Scientist: The target is an immunoglobulin V-set domain-containing protein from Catarrhini: MGPLSASLLIFWNSPTTAQVTIEAQPTKVSEGKDVLLLVHNLPKNIAGYIWYKGQIMDLQHYITAYTTDTEMILFGPAYSGRETVYSNASLLIQSVTKNDTGSYTIQIIKRGHRTEGVTGHYTLY

The starting nanobody is: QLQLVESGGGLVQAGGSMRLSCAASRNISNYAMGWHRQAPGKQRELVAKIQGEKTYYADSVKGRFTISRDNTKNTVYLQMNSLKVEDTAVYYCAAVDVRYFESYWGQGTQVTVSS

A model of the two together, with the target as the first chain:
Amino acid sequence: MGPLSASLLIFWNSPTTAQVTIEAQPTKVSEGKDVLLLVHNLPKNIAGYIWYKGQIMDLQHYITAYTTDTEMILFGPAYSGRETVYSNASLLIQSVTKNDTGSYTIQIIKRGHRTEGVTGHYTLY
Amino acid sequence: QLQLVESGGGLVQAGGSMRLSCAASRNISNYAMGWHRQAPGKQRELVAKIQGEKTYYADSVKGRFTISRDNTKNTVYLQMNSLKVEDTAVYYCAAVDVRYFESYWGQGTQVTVSS
Repeated sequence: MGPLSASLLIFWNSPTTAQVTIEAQPTKVSEGKDVLLLVHNLPKNIAGYIWYKGQIMDLQHYITAYTTDTEMILFGPAYSGRETVYSNASLLIQSVTKNDTGSYTIQIIKRGHRTEGVTGHYTLY
Repeated sequence: QLQLVESGGGLVQAGGSMRLSCAASRNISNYAMGWHRQAPGKQRELVAKIQGEKTYYADSVKGRFTISRDNTKNTVYLQMNSLKVEDTAVYYCAAVDVRYFESYWGQGTQVTVSS
């Protein structure tokens, strides 16, 4: 179990067959306040989480990610400086603005099988 | 792709200091960088990490270890002070590409702290 090349395949193309549930706290958020997107029903054996702005899981909409192997947080092109991802997959968005409204997608990458994927969607109004 | 090479390990007396370096084969400004260690018979654990200006330290090393980076030299450092026998481990440099979510590991450098 020496050093391994830990390749989390952000762009695996397997069909999505399962979903997790996302809950906003507070359920309704006012402009300038914080909202926490909690993720429920997380699967076991997670390699990482990737949060996207919008419904499309591509590099241009990637906000932030967390890797379990390295326990590192990553920041993507859609990162605004106000988002934080946690080890439990939740996403904090601080000081919400109108530009934060719209869809959010989480992609959960499981260990050991590149074809397995779990997603969740939430729309912030 | 990204190559990471650790150096600076060796034998050190308890209470002493040591600086580890991790040389990267290309620019690291877009990477989150970290140090992990694996003691004999134990699981690998995160020791310190840095991305941008944000740092994190494991409780066992907080106040004794400092992570830093020099983007002009493509190098990450771990300054280890007040070393204890329990700090004995193989230390690994890790990098994660913030743009493409790809992880890379070095081969490790041995640190041995003698009493």

Where do they meet?

Colleague: Mostly along the target's strands. Numbering each chain sequentially, without an antibody scheme, the binder's CDR3 residues Val96, Val98 and Phe101 cover a patch including target Ile50, Thr67, Met72 and Leu74. CDR2 reaches target Met72 and Phe75, while framework His36 and Trp105 meet Thr70 in a target loop. All structures and outcomes here are predictions, with no measured affinities behind them.

Scientist: In CDR1, Met33 grazes target Met72. Gain, loss or no change from M33V?

Colleague: A large predicted gain, making this candidate the current lead. Val33 also only grazes that methionine, but the pose shifts. Perhaps the shorter side chain lets the binder settle better.

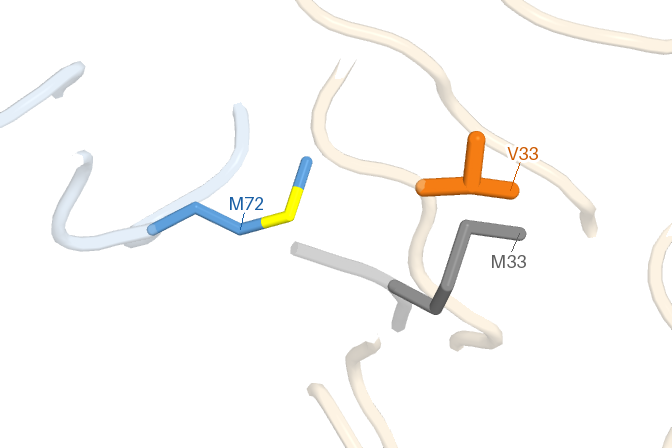
M33V beside target Met72, with the old side chain gray, the new one orange and target residues blue. These views use one predicted model apiece and draw its polar contacts as dashes; some don't hold up in repeat predictions, and the text doesn't count them.

Scientist: In CDR3, Ala94 brushes target Thr70 and Met72, and Phe101 rests on target Ile50, Ala65 and Leu74. Is binding better after A94F with F101Y, or not?

Colleague: Not. It's predicted to be far worse, and no reliable pose emerges. Added bulk may crowd the interface, though either substitution could be responsible.

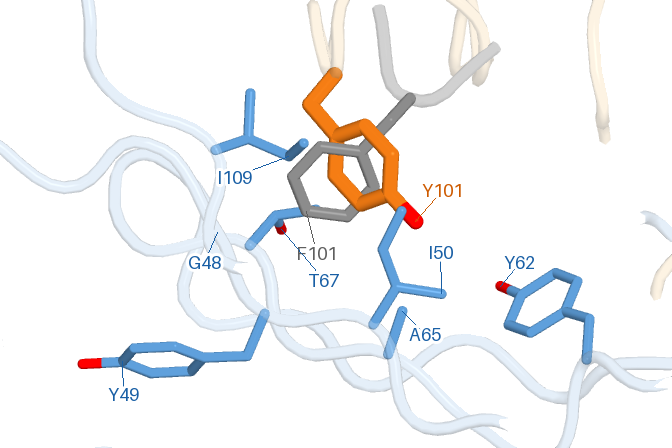
F101Y with target residues including Ile50, Ala65 and Thr67.

Scientist: Binder Gln51 lies against target Phe75 and hydrogen-bonds to its backbone, while CDR3's Ser103 hydrogen-bonds to target Asp69. Does Q51M with S103H disrupt association?

Colleague: Yes, predicted association is severely disrupted, leaving the binder's placement uncertain. Methionine cannot reproduce glutamine's hydrogen bond, a plausible cause, but the histidine may also matter.

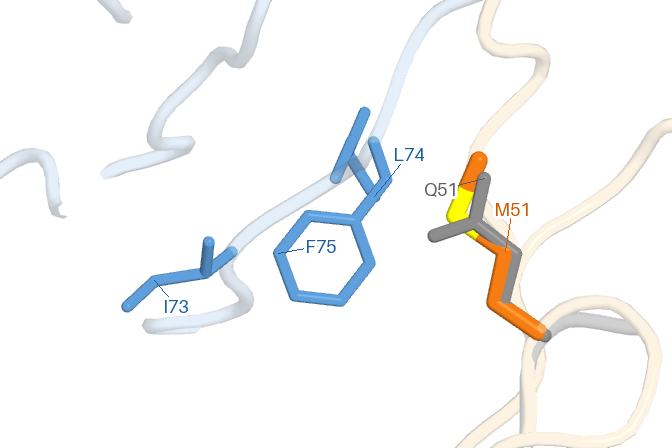
Q51M laid onto the earlier design's pose, beside target Ile73, Leu74 and Phe75.

Scientist: CDR3's Tyr100 has no consistent target contact. Does Y100D bring stronger binding than the current lead's?

Colleague: No, computed binding roughly matches it. Asp100 also lacks a steady partner, which may explain the tolerance. Binder Gln51 picks up target Leu74, but the substitution isn't kept.

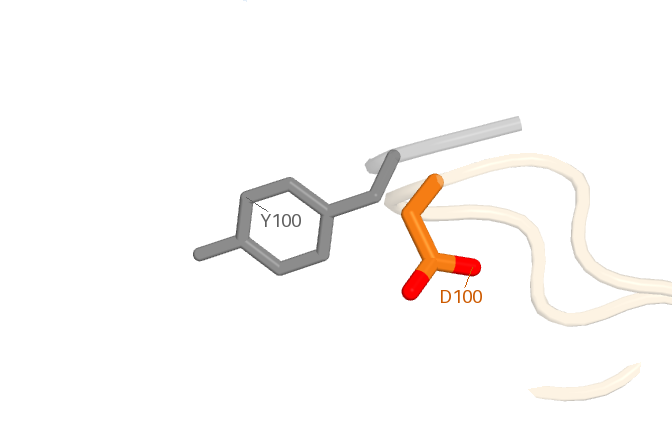
Y100D, with no target residue close enough to draw.

Scientist: CDR1's Ser29 makes no lasting contact, and CDR2's Lys54 lies against target Phe75 and Tyr79. Gain, loss or no change from S29I with K54R?

Colleague: Essentially no predicted change, so neither is kept. Ile29 stays unengaged, and Arg54 meets the same rings, as suits a similarly long side chain. Binder Gln51 gains target Leu74, while binder Val96 loses target Met72.

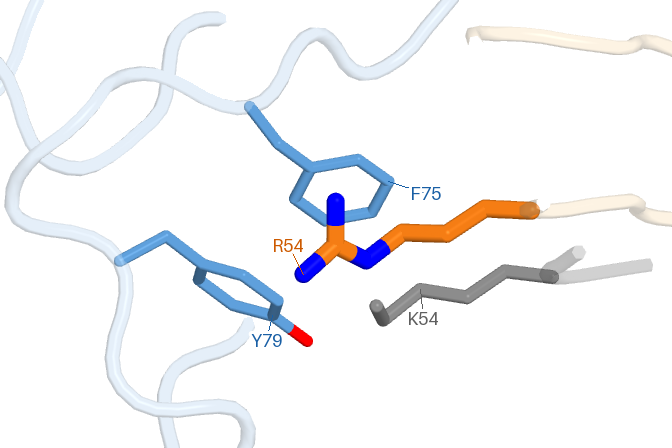
K54R beside target Phe75 and Tyr79.

Scientist: So Lys54 remains on those rings, and CDR3's Asp97 has no steady partner. Is binding better after K54F with D97T, or not?

Colleague: Better, yes, as modelled, and this becomes the current lead. Phe54 meets both rings and Thr97 skims target Leu74. Binder Val98 gains target Ile50 and Leu59, and Gln51's packing moves from target Phe75 to Leu74. Binder Val96 and Phe101 lose target Thr70 and Leu74, respectively. The rearranged hydrophobic packing may help, but neither substitution can take sole credit.

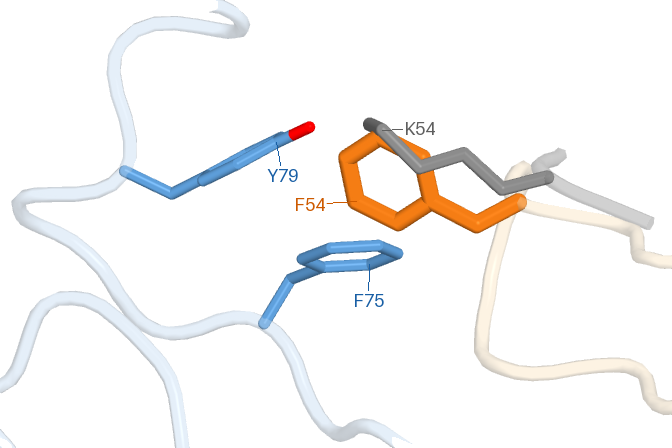
K54F beside target Phe75 and Tyr79.

Scientist: CDR1's Gly34 just reaches target Met72. Does G34V disrupt association?

Colleague: Yes, badly, in the prediction. Val34 presses against target Thr70 and Met72, while framework Leu46 loses that methionine. Glycine probably leaves room that the target needs.

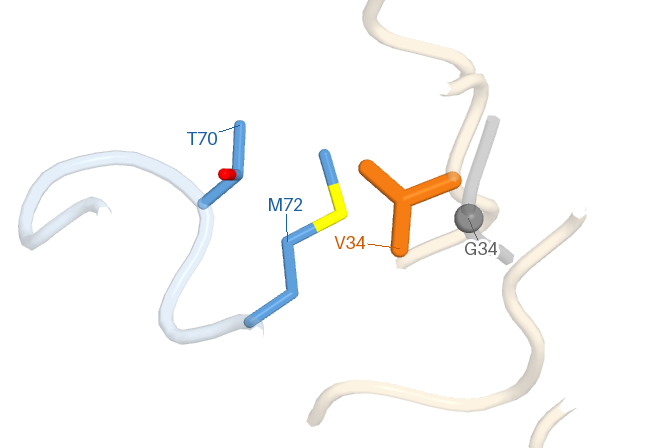
G34V beside target Thr70 and Met72.

Scientist: Binder Val33 and Gly34 both lightly touch target Met72. Does V33M with G34L bring stronger binding than the current lead's?

Colleague: No, predicted binding weakens greatly. Met33 has no steady contact, and Leu34 sits against target Thr70 and Met72. Binder His36 loses its hydrogen bond to target Thr70's backbone, and binder Val96 loses target Leu74. That again suggests crowding at 34, although restoring Met33 may contribute.

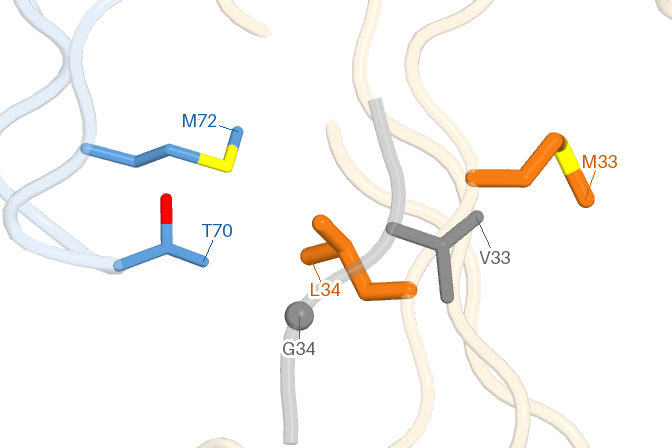
G34L and V33M beside target Thr70 and Met72.

Scientist: Binder Gln51 contacts target Leu74 and bonds to the backbone of target Phe75. CDR3's Glu102 forms a salt bridge with target Arg114. Gain, loss or no change from Q51I with E102W?

Colleague: A large predicted loss, with no trustworthy pose. Isoleucine cannot make that hydrogen bond, nor tryptophan the salt bridge, so either could account for it.

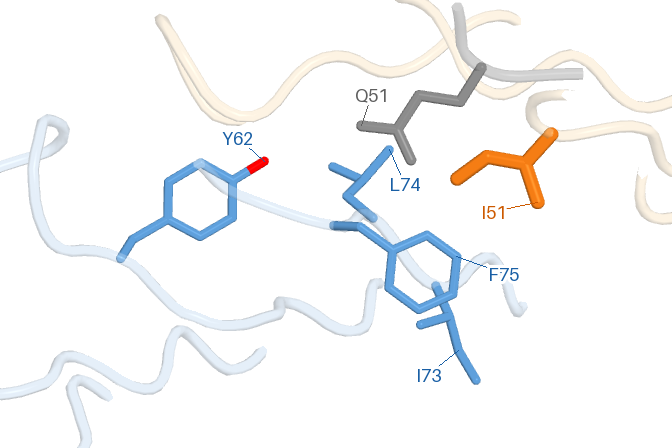
Q51I with target Tyr62, Ile73, Leu74 and Phe75.

Scientist: Binder Val96 covers target Thr67, Met72 and Leu74. Binder Phe101 spans target Ala47 through Ile50, plus Ala65, Thr67 and Ile109. Is binding better after V96H with F101S, or not?

Colleague: Not. It's computed to be far worse. The binder adopts a different pose, with His96 grazing target Tyr86 and Ser101 lacking a steady contact. Polar replacements presumably remove CDR3's hydrophobic anchor.

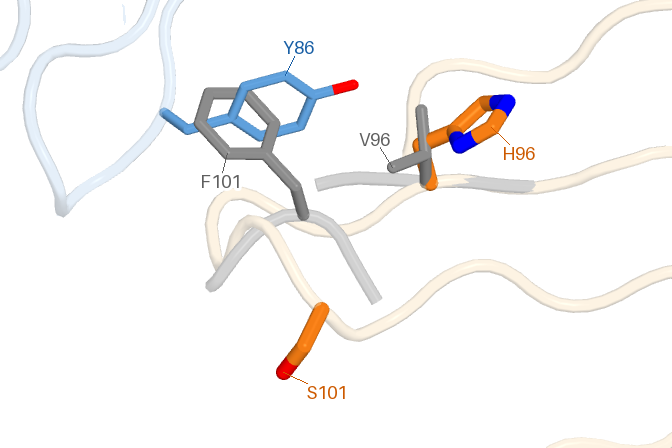
F101S and V96H with target Tyr86, the old binder laid onto the new pose.

Scientist: Binder Gln51 still holds target Leu74 and the Phe75 backbone, with binder Phe54 on target Phe75 and Tyr79. Does Q51E with F54R disrupt association?

Colleague: Yes, predicted association is weaker. Both replacements keep those contacts, so contacts don't explain it. One possibility is the cost of partly burying glutamate's charge.

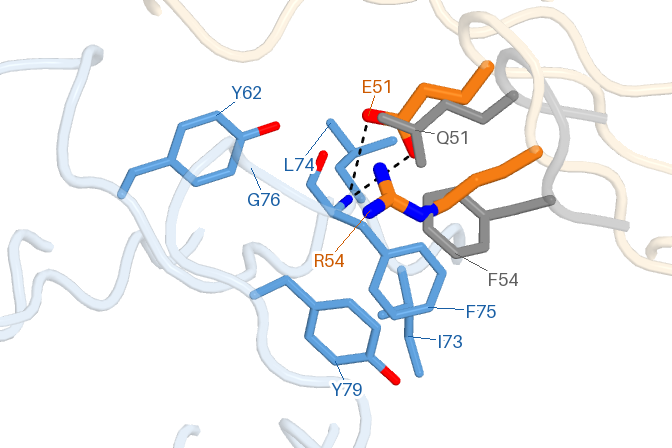
Q51E and F54R with target residues including Leu74, Phe75 and Tyr79.

Scientist: Gln51 has those same partners, and CDR3's Arg99 brushes target Leu59. Does Q51Y with R99V bring stronger binding than the current lead's?

Colleague: No, expected binding falls sharply, and the binder cannot be placed with confidence. Tyrosine may be too large for glutamine's spot, though R99V's effect isn't separated out.

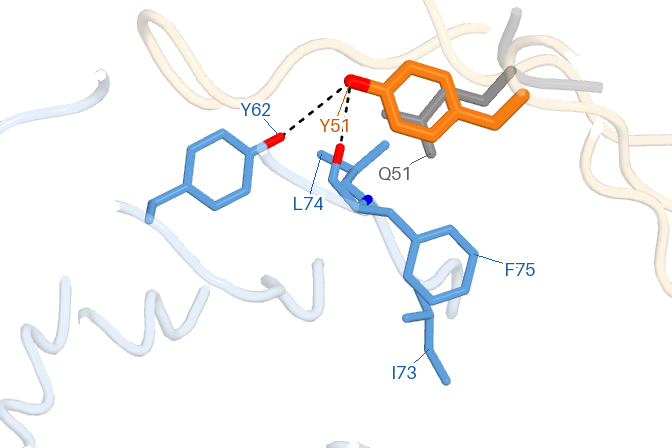
Q51Y with target Tyr62, Ile73, Leu74 and Phe75.

Scientist: CDR2's Lys49 lies along target Met72 and hydrogen-bonds to target Ile73's backbone. Gain, loss or no change from K49M?

Colleague: No appreciable predicted change, so lysine stays. Met49 keeps the packing without the bond, and binder Gln51 regains packing on target Phe75. The bond seems dispensable, or its loss is offset.

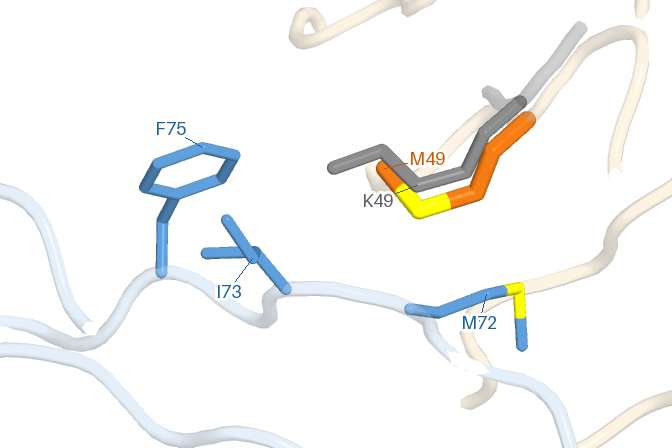
K49M beside target Met72, Ile73 and Phe75.

Scientist: In the current lead, Tyr100 leans on target Arg114, and Phe101 covers its broad strand patch. Is binding better after Y100D with F101M, or not?

Colleague: Better, yes, by prediction, and this becomes the current lead. Asp100 has no steady partner, while Met101 touches a smaller patch, target Gly48, Thr67 and Ile109. Flexible methionine may fit more comfortably. Y100D alone changes little, which points toward F101M, but that comparison involves an earlier lead.

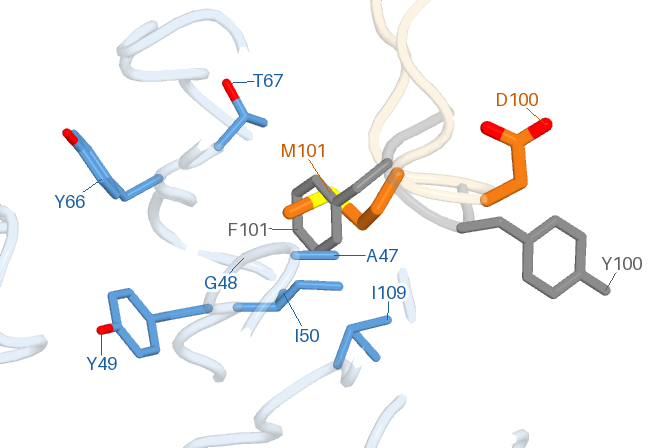
F101M and Y100D with target residues including Gly48, Thr67 and Ile109.

Scientist: Met101 occupies that patch, and binder Val98 nestles against target Ile50, Leu59 and Tyr62. Does V98Y with M101Y disrupt association?

Colleague: Yes, modelled association suffers greatly. Tyr98 retains target Leu59 and Tyr62 but loses Ile50, and Tyr101 keeps only target Ile109. The rings may be too bulky to sit close against the strands together.

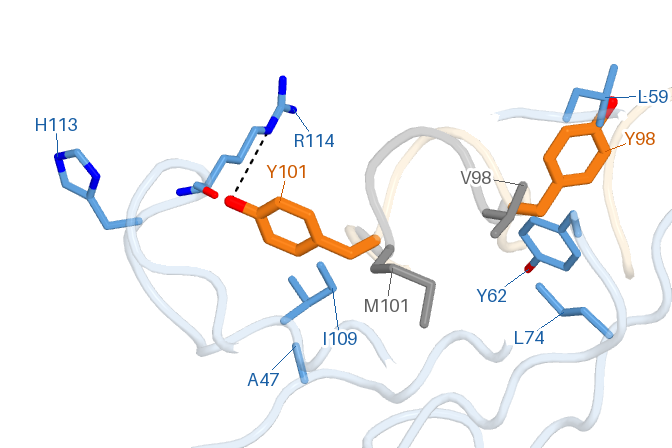
M101Y and V98Y with target residues including Leu59, Tyr62 and Ile109.

Scientist: CDR2's Glu53 has no regular contact, and Phe54 rests on target Phe75 and Tyr79. Does E53D with F54R bring stronger binding than the current lead's?

Colleague: No, predicted binding is about equal, and the lead stands. Asp53 stays unengaged and Arg54 meets both rings. Position 54 apparently needn't be aromatic, which makes Q51E the likelier cause of the loss when paired with F54R.

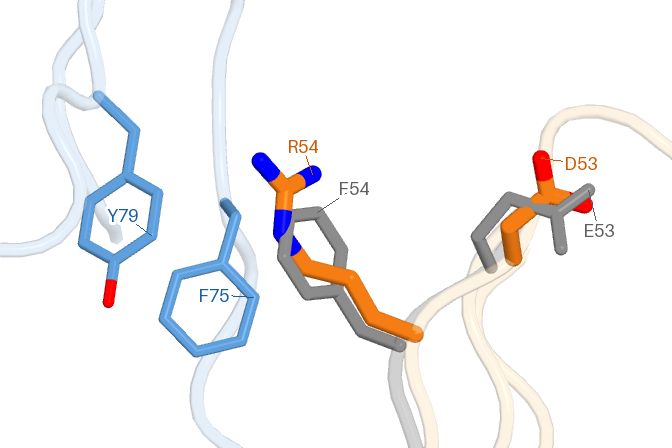
F54R and E53D with target Phe75 and Tyr79.

Scientist: Which candidate ranks highest overall?

Colleague: The one carrying M33V, K54F, D97T, Y100D and F101M: QLQLVESGGGLVQAGGSMRLSCAASRNISNYAVGWHRQAPGKQRELVAKIQGEFTYYADSVKGRFTISRDNTKNTVYLQMNSLKVEDTAVYYCAAVTVRDMESYWGQGTQVTVSS

It is predicted to bind far better than the start, with a confidently modelled interface.

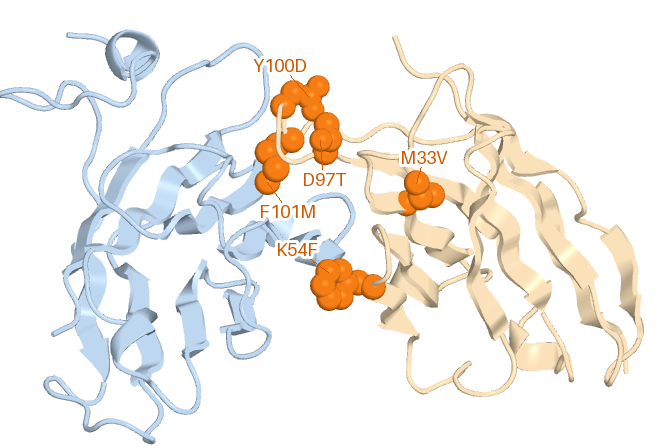
The whole final complex, with the target pale blue, the binder pale orange and side chains that differ from the start as orange spheres.

Scientist: What does this target want from a binder?

Colleague: The predictions favor moderately sized hydrophobic CDR3 side chains: Val96 on target Thr67, Met72 and Leu74, Val98 on target Ile50, Leu59 and Tyr62, and Met101 on target Gly48, Thr67 and Ile109.

In CDR2, they favor neutral, polar Gln51 bonding to target Phe75's backbone. Every candidate replacing it fares worse, though each carries a second substitution. Phenylalanine or arginine at 54 can cover target Phe75 and Tyr79, and lysine or methionine at 49 can lie along target Met72.

They also favor compact Val33 and Gly34, apparently leaving space for framework His36 and Trp105 to hold target Thr70, and framework Leu46 to reach target Met72. The clearest thing to avoid is bulk at 34. Paired substitutions also caution against large rings at 94 or 98, histidine at 96, and serine or tyrosine at 101.